The target was a GNAT-family acetyltransferase from Eubacteriales, possibly a single domain of the protein.

Target sequence: MRFADVGEENLSAAGYVHSESWKESHKGFCSAEFVARHTPQAQTEYLRREMAAGKRIYMLLDPHPVGIVSVWGGLIENLYVLPREQNRGYGTALLDYAVRHCEGTPTLWILNINQGAYRLYTRKGFQETGNRRQLNAQLSEIELARYGKNKEETQCGV

The starting design, an 81-residue minibinder: HELPTEEQKRKVRELFERIKKALEELDDIDKKVILSVLHRHMKVLLGKAAKKDADGEKVMRARRIISEAFEGVLNGEKVVV

Co-folded model of the target and the binder:
């Protein structure tokens, strides 16, 4: 498997991965009309605008596009694996690649209901920062950060 | 860390009232998903600007008032920064 920078030549493929993954992750709580608006075309244009603003987007291929991740300073976003390609280690590979490209402390946000993502990130050394955002009575976003990348202090064993 | 001016607070209030109005036709959860993303992105952009600006204290002050306004909108409060 290999990584590529996203640019105009592969942007529509990134838009497709984003669209399929975003819709799958949000259809359980967002309105059907709002989910339906997240078409491959709309996400392609969205990603183009974000890259123009300075976000870096990377694509994982094995040998076809299977996932994407974006990095913006220390913020990791849009870590998506196509639904049919999940549970094959691609999420771990995308996260490791994103961490290597972060400026400063890698940070990200997850939904409280996404237990799979929580387990992956904590296994990879991410910890809750204490920041949360309440979306409704049952849904919140939780900020995680990986402090060991740029620590100057001695770390505890293991 | 300087406190925000009354003019800065007014401009932020005006901006966020326009954002709320533009999103008001969406279901509440859909709106909050959008606003959460916008908040994260604004913090990144303002952080980068503060690192490059000779008046970095002004940019960091603006970042604080914008962040407080986002928290207010996300919690359903009136924008009162």
């Amino acid at each position: 498997m290999r990584f590529a920078d996203v640019g105009e030549e592969n942007l529509s493929a990134a838009g497709y991965v984003h669209s399929e993954s975003w819709k799958e992750s949000h259809k359980g709580f967002c309105s059907a009309e709002f989910v339906a608006r997240h078409t491959p075309q709309a996400q392609t244009e969205y990603l183009r605008r974000e890259m123009a603003a300075g976000k870096r987007i990377y694509m994982l291929l094995d040998p076809h596009p299977v996932g994407i991740v974006s990095v913006w300073g220390g913020l990791i976003e849009n870590l998506y694996v196509l639904p049919r390609e999940q549970n094959r280690g691609y999420g771990t590979a995308l996260l490791d690649y994103a961490v290597r490209h972060c400026e400063g402390t890698p940070t990200l946000w997850i939904l409280n209901i996404n237990q799979g993502a929580y387990r992956l990130y904590t296994r990879k050394g991410f910890q809750e920062t204490g920041n949360r955002r309440q979306l409704n009575a049952q849904l919140s976003e939780i900020e995680l950060a990986r402090y060991g990348k740029n620590k100057e202090e001695t770390q505890c064993g293991v | 860390h300087e406190l925000p001016t009354e003019e800065q607070k007014r401009k932020v209030r005006e901006l966020f009232e326009r954002i709320k109005k533009a999103l008001e036709e969406l279901d509440d959860i859909d709106k909050k998903v959008i606003l959460s993303v916008l908040h994260r992105h604004m913090k990144v952009l303002l952080g980068k600007a503060a690192k490059k600006d000779a008046d970095g204290e002004k940019v960091m002050r603006a970042r604080r008032i914008i962040s407080e306004a986002f928290e207010g909108v996300l919690n359903g409060e009136k924008v009162v920064v």

The target's site included a strand surface bearing Trp72, Leu75, Glu77, Trp109, Arg133, Leu135 and Glu141, with Phe29, Ser31 and Phe34 in an adjoining loop and helix. The starting design met it mainly through helix 2. All structures were modelled, and every effect described here rests on a computed assessment of the interface, not on a measurement.

The mutation p.Arg40Gln removed a helix 2 arginine that packed on target Leu75 and Trp109 and formed salt bridges with Glu77 and Glu141, despite lying near the target's positive Arg133. Following this change, the binder was predicted to bind far less tightly than the starting design. It could no longer be placed reliably, perhaps because glutamine offered neither the charge nor the bulk to fill that spot.

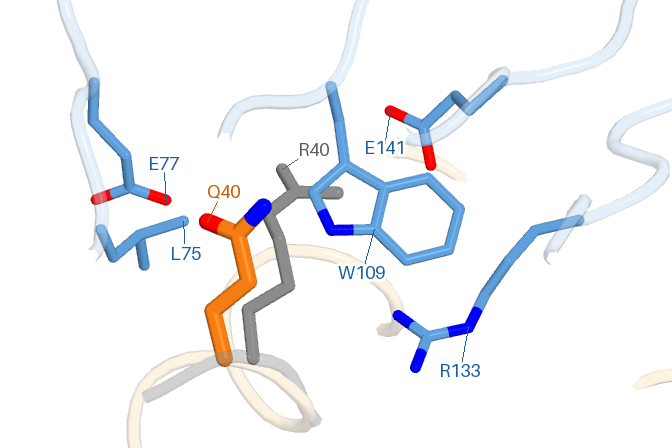
The p.Arg40Gln mutant laid onto the earlier pose, with the old side chain gray, the new one orange, and target Leu75, Glu77, Trp109, Arg133 and Glu141 blue. Dashes in these pictures mark polar contacts in a single prediction; the description keeps to bonds found in a majority of the models.

The mutation p.Lys52Pro changed a binder loop residue with no lasting target contact. Computed against the starting design, the outcome was strongly positive for binding, and this became the working design. The proline made no steady contact either, but binder Lys43 gained a salt bridge to target Glu143, and binder Lys78 and Val79 reached target Arg37. Hydrogen bonds from binder His39 to target Arg133 and from binder His41 to target Glu50 were lost. Proline restricts the backbone, so a stiffer loop may have helped position the binder.

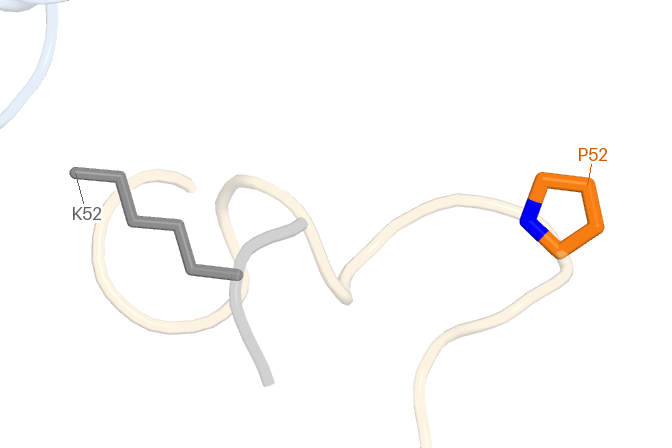
The p.Lys52Pro site, with the old binder laid onto the new pose and no target residue near enough to draw.

Next, p.Leu26Ile and p.Lys32Glu altered a loop leucine that grazed target Arg37 and a helix 2 lysine resting on target Leu135. Predicted binding went down sharply, and no dependable pose emerged. Either the charge reversal or the new branching near the backbone could have been responsible.

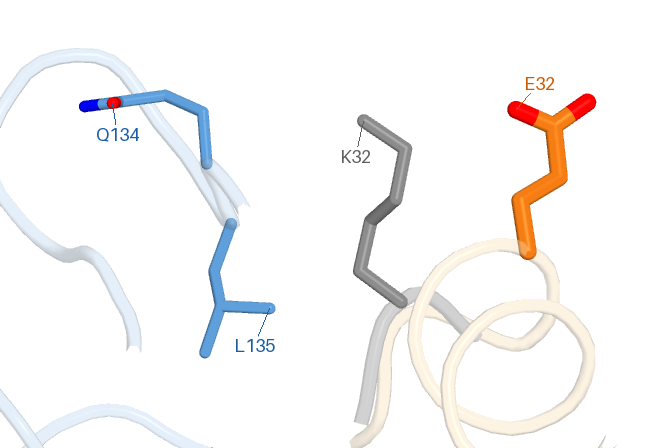
The p.Lys32Glu change laid onto the earlier pose, beside target Gln134 and Leu135.

In p.Asp27Lys, the original loop aspartate only brushed target Ser31. This mutant was expected to bind far less tightly, and its placement was uncertain. So faint a contact did not explain the loss, but aspartates often stabilize the start of a helix, and this one may have supported helix 2.

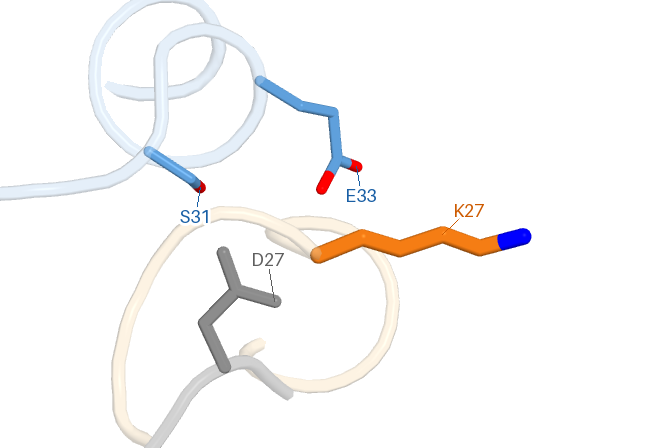
The p.Asp27Lys mutant laid onto the earlier pose, near target Ser31 and Glu33.

The mutation p.His39Leu replaced a helix 2 histidine in light contact with target Arg133. Computed against the working design, the outcome was negative for binding. Leucine kept the light contact, and binder Ser36 gained hydrogen bonds to that arginine. A purely nonpolar side chain may have been a poorer neighbor for the charged group.

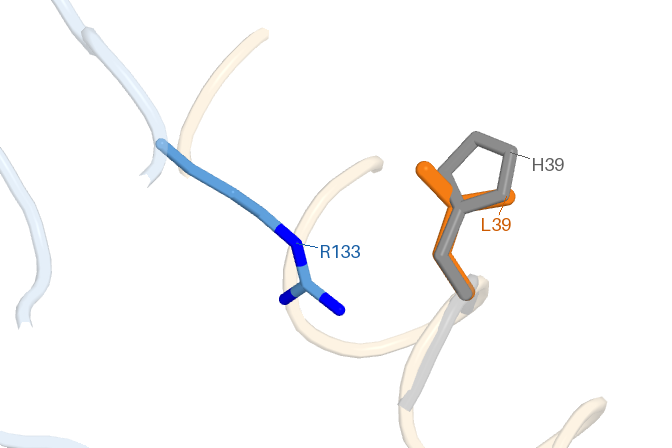
The p.His39Leu change beside target Arg133.

The mutation p.Val79Trp enlarged a residue in the binder's tail whose backbone hydrogen-bonded to target Arg37. Predicted binding fell. Tryptophan only skimmed target Phe34, Arg37 and His38, and both the backbone bond and binder Lys43's salt bridge disappeared. Some contacts of the starting design returned, suggesting that the large ring shifted the fit.

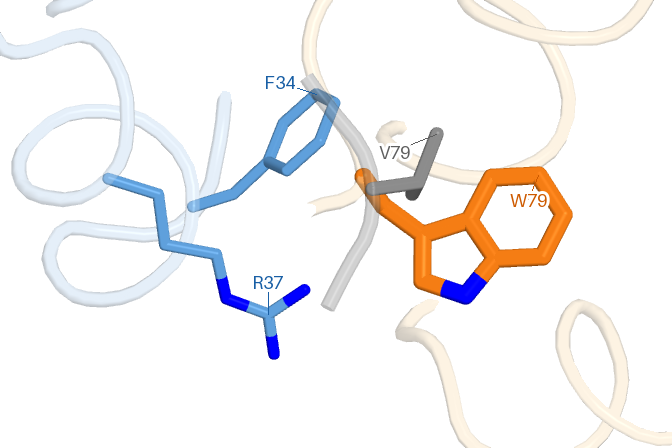
The p.Val79Trp change near target Phe34 and Arg37.

With p.Lys32His, the lysine lying on target Leu135 was changed alone. The mutant was predicted to bind far less tightly. Histidine still packed on that leucine, but binder residues 78 to 80 lost their hold on target Arg37. A rigid ring may have nudged the binder aside where a flexible chain could adapt.

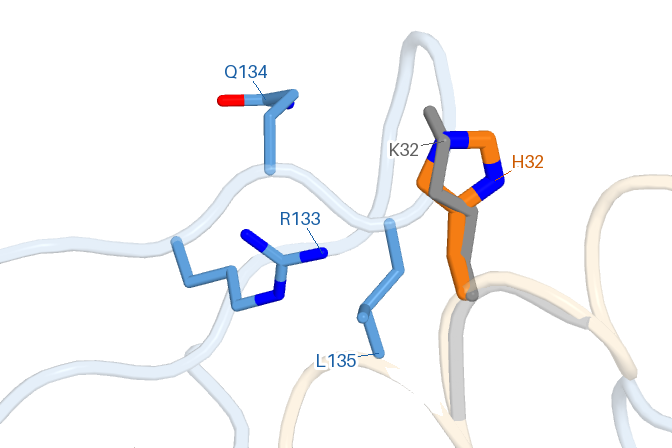
The p.Lys32His change beside target Arg133, Gln134 and Leu135.

The pair p.Leu45Gln and p.Glu68His changed a helix 2 leucine packed on target Trp72 and a helix 3 glutamate without steady contact. The computed outcome was strongly negative for binding. Gln45 still met the tryptophan and His68 stayed clear, but the binder lost its salt bridge to target Glu143 and contacts with Arg37. A polar amide plausibly suited the aromatic surface less well, though neither mutation was tried alone.

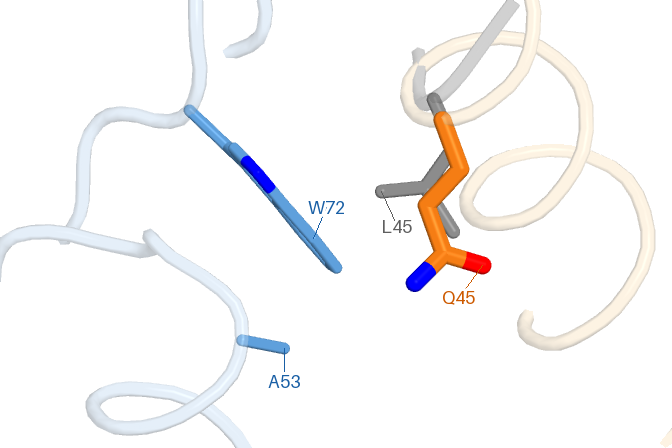
The p.Leu45Gln change near target Ala53 and Trp72.

Another mutant combined p.Val33Ile and p.Val81Leu. Val33, in helix 2, lightly touched target Trp22, His26, Phe29 and Cys30, while the terminal Val81 packed on target Trp22 and Tyr46 and hydrogen-bonded through its backbone to Trp22, His38 and Gln43. Modelled binding went down. Ile33 packed on target Phe29, and Leu81 kept the valine's contacts except the bond to Trp22. One or both sites may have had little spare room.

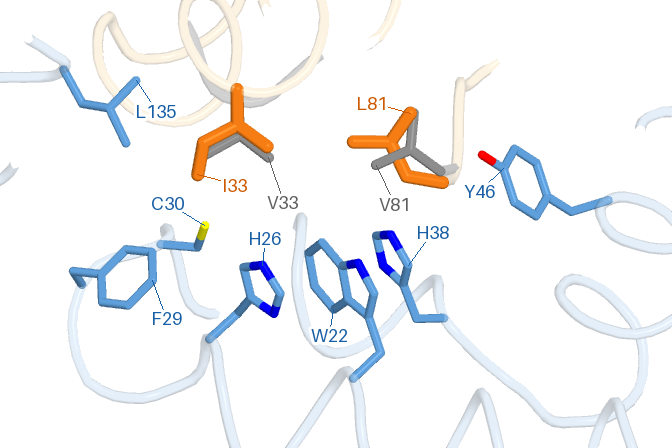
The p.Val81Leu and p.Val33Ile changes among target Trp22, His26, Phe29, Cys30, His38 and Tyr46.

In helix 2, p.His41Asn and p.Lys43His replaced a histidine that packed on target Trp72 and hydrogen-bonded to Glu77, and the lysine paired with target Glu143. Following these mutations, the binder was expected to bind far less tightly. No credible pose remained. Losing the ring at 41, the dependable charge at 43, or both could account for this.

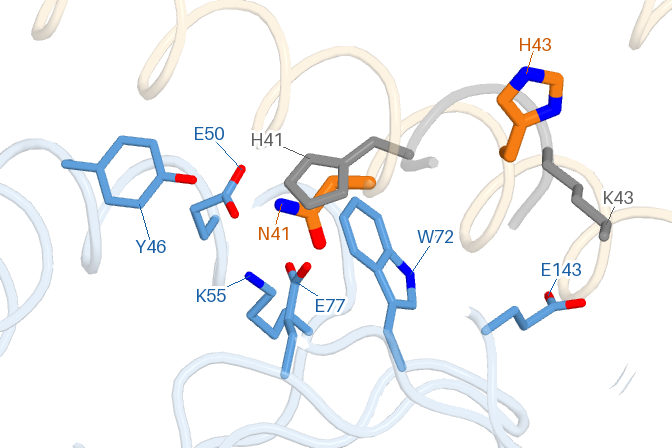
The p.His41Asn and p.Lys43His mutant laid onto the earlier pose, near target Trp72, Glu77 and Glu143.

The mutation p.Asp27Met revisited the aspartate at the edge of target Ser31. Compared with the working design, the computed outcome was strongly negative, again without a trustworthy pose. Since a neutral replacement fared like a positive one, losing the aspartate probably mattered more than what took its place.

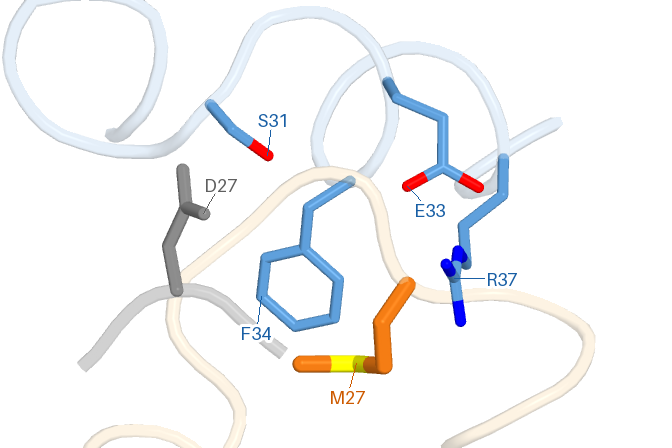
The p.Asp27Met mutant laid onto the earlier pose, near target Ser31, Glu33, Phe34 and Arg37.

The pair p.Leu26Thr and p.Leu74Lys replaced the loop leucine grazing target Arg37 and a helix 3 leucine that by then had no steady target contact. Predicted binding went up greatly, and both mutations joined p.Lys52Pro in the working design. Neither new residue held a contact. Instead, binder His39 regained its hydrogen bond to target Arg133, and binder Lys48 packed on target Trp72 and paired with Glu103. The benefit seemed indirect and could not be assigned to either mutation.

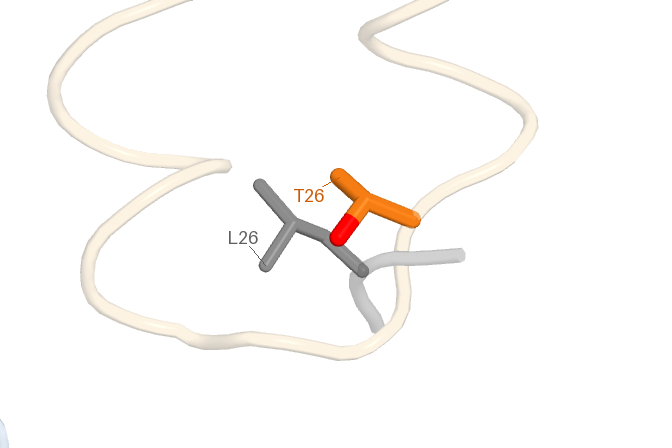
The p.Leu26Thr site, with the old binder laid onto the new pose and no target residue within drawing range.

The mutation p.Lys78Pro changed a tail lysine packed on target Phe34 and Arg37. This binder was predicted to bind about as tightly as the working design, which was kept. Proline retained only the arginine contact, and binder His41 gained a hydrogen bond to target Lys55. The lysine's charge appeared dispensable.

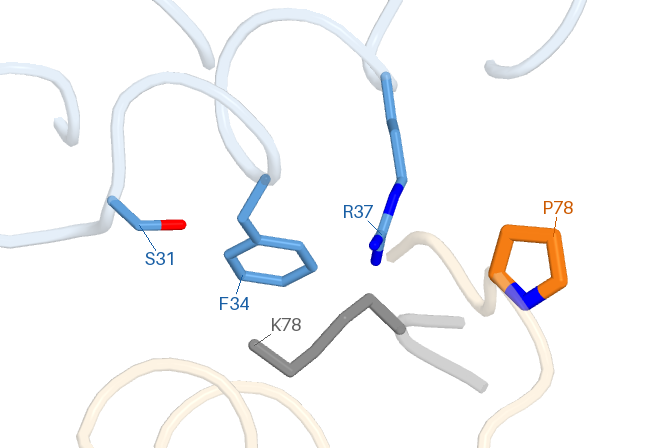
The p.Lys78Pro change near target Ser31, Phe34 and Arg37.

In helix 1, p.Leu23Tyr replaced a leucine resting on target Arg133. The computed outcome was flat for binding, and the mutation was not adopted. Tyrosine added packing on target Leu135 and a hydrogen bond to the Gln134 backbone, but binder His39 stopped packing on target Arg133, possibly cancelling the gain.

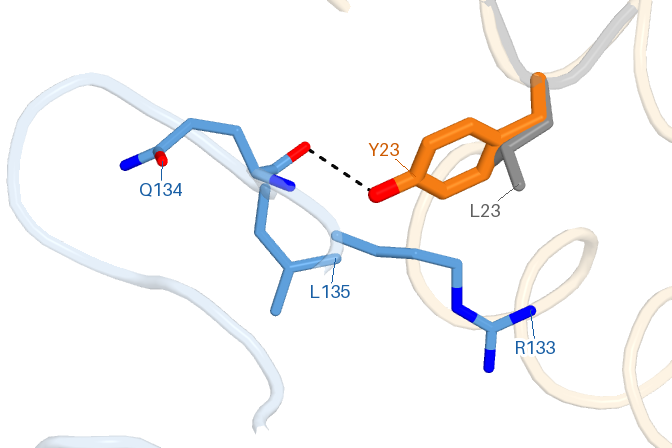
The p.Leu23Tyr change beside target Arg133, Gln134 and Leu135.

The mutation p.Val81Trp enlarged the terminal valine, which packed on target Trp22 and Tyr46 and made backbone bonds to His38 and Gln43. Predicted binding dropped. The new residue kept those bonds and added one to target Trp22, but no longer packed on it, and binder Lys43 lost its salt bridge. As with the leucine mutant, the result suggested a pocket sized for valine.

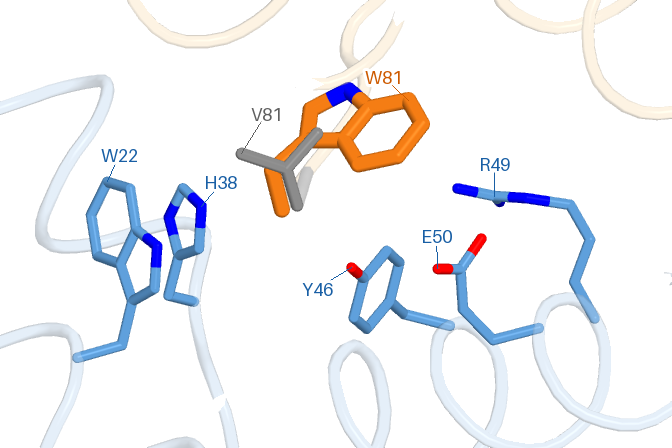
The p.Val81Trp change among target Trp22, His38, Tyr46, Arg49 and Glu50.

Together, p.Arg40Phe and p.Val80His replaced the arginine bridging target Glu77 and Glu141 and a tail valine packed on target Arg37, His38 and Ala42. The mutant was expected to bind about as tightly as the working design and was set aside. Phe40 packed on target Trp109, Arg133 and Glu141, while His80 kept the valine's contacts and added hydrogen bonds to target Arg37. Unlike glutamine, a large ring may have made up for the salt bridges through packing and relief of charge repulsion, or His80 may have masked a loss.

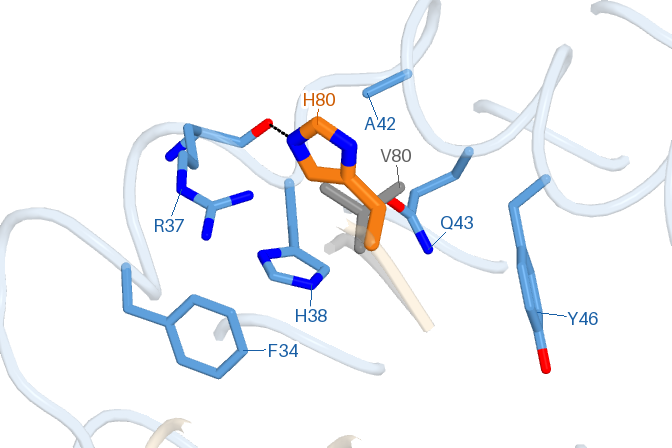
The p.Val80His change near target Phe34, Arg37, His38, Ala42 and Gln43.

The mutation p.Arg61Ala shortened a helix 3 arginine that hydrogen-bonded to the backbone of target Ala52. Computed against the working design, the outcome was neutral, and the arginine stayed. Alanine made no steady contact, so this bond probably contributed little.

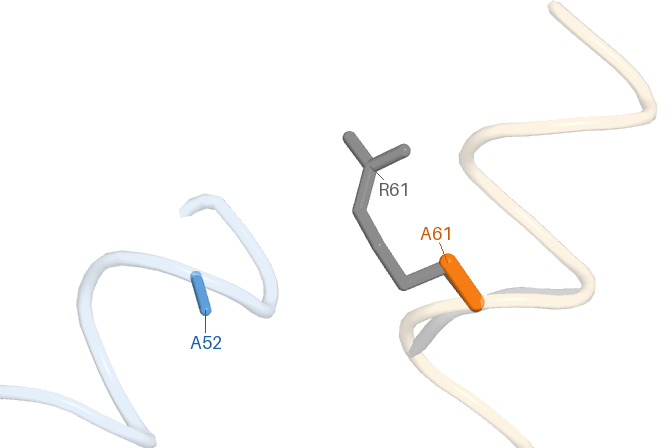
The p.Arg61Ala change near target Ala52.

In helix 2, p.Lys48Phe replaced the lysine that packed on target Trp72 and paired with Glu103. Predicted binding stayed put, and the mutation was not retained. Phenylalanine packed on target Trp72 and Gly73, while binder Leu45 left the tryptophan and the salt bridges to target Glu103 and Glu143 vanished. Aromatic packing may have offset those losses.

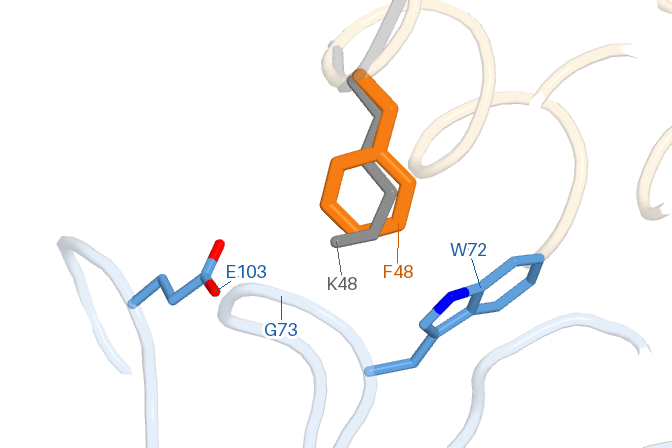
The p.Lys48Phe change beside target Trp72, Gly73 and Glu103.

The mutation p.Lys32Gly removed the side chain lying on target Leu135. The binder was predicted to bind about as tightly as before, leaving the working design unchanged. Glycine hardly reached the leucine, and binder Ile29 lost its packing on target Phe29. Lysine itself thus seemed inessential, and the earlier histidine result more likely reflected a poor fit, although it came from a different working design.

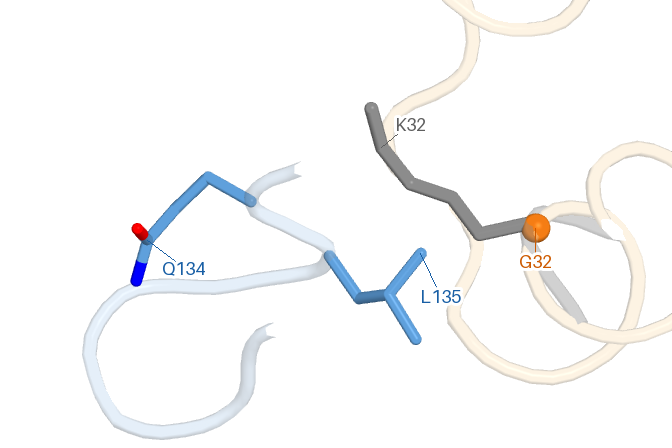
The p.Lys32Gly change near target Gln134 and Leu135.

The best design overall carried p.Leu26Thr, p.Lys52Pro and p.Leu74Lys. It had a confidently modelled interface and was predicted to bind far better than the start, although none of the new residues steadily touched the target.

Final sequence: HELPTEEQKRKVRELFERIKKALEETDDIDKKVILSVLHRHMKVLLGKAAKPDADGEKVMRARRIISEAFEGVKNGEKVVV

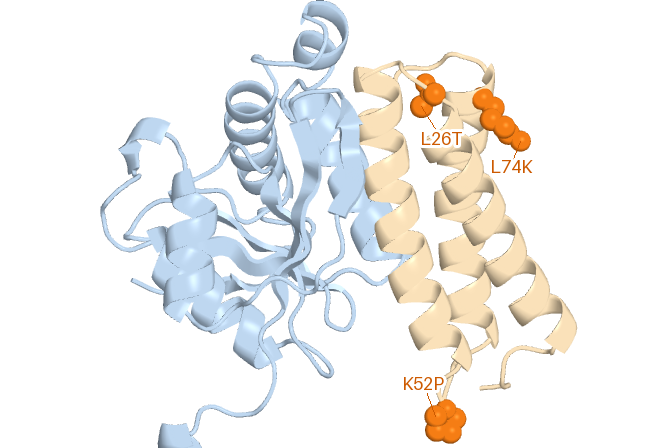
The final complex, with the target pale blue, the binder pale orange, and side chains differing from the start as orange spheres.

The predictions favored an interface carried by helix 2 and the binder's tail. In the helix, that meant a large residue at 40 against target Trp109, with arginine also pairing with Glu77 and Glu141, and a hydrogen-bonding histidine at 39 beside target Arg133. Binder His41, Val44 and Leu45 covered target Trp72, and binder Lys43 met target Glu143, though none of these was changed alone. Position 48 accepted lysine or phenylalanine. In the tail, the models preferred valine at 79 and 81, with 81 settled against target Trp22 and Tyr46.

Away from the main contacts, they favored aspartate at 27, proline at 52, and the combination of threonine at 26 with lysine at 74. They disfavored glutamine at 40, leucine at 39, histidine at 32 and tryptophan at 79 or 81. Glutamate at 32 and glutamine at 45 were also suspect, but only on the evidence of double mutants.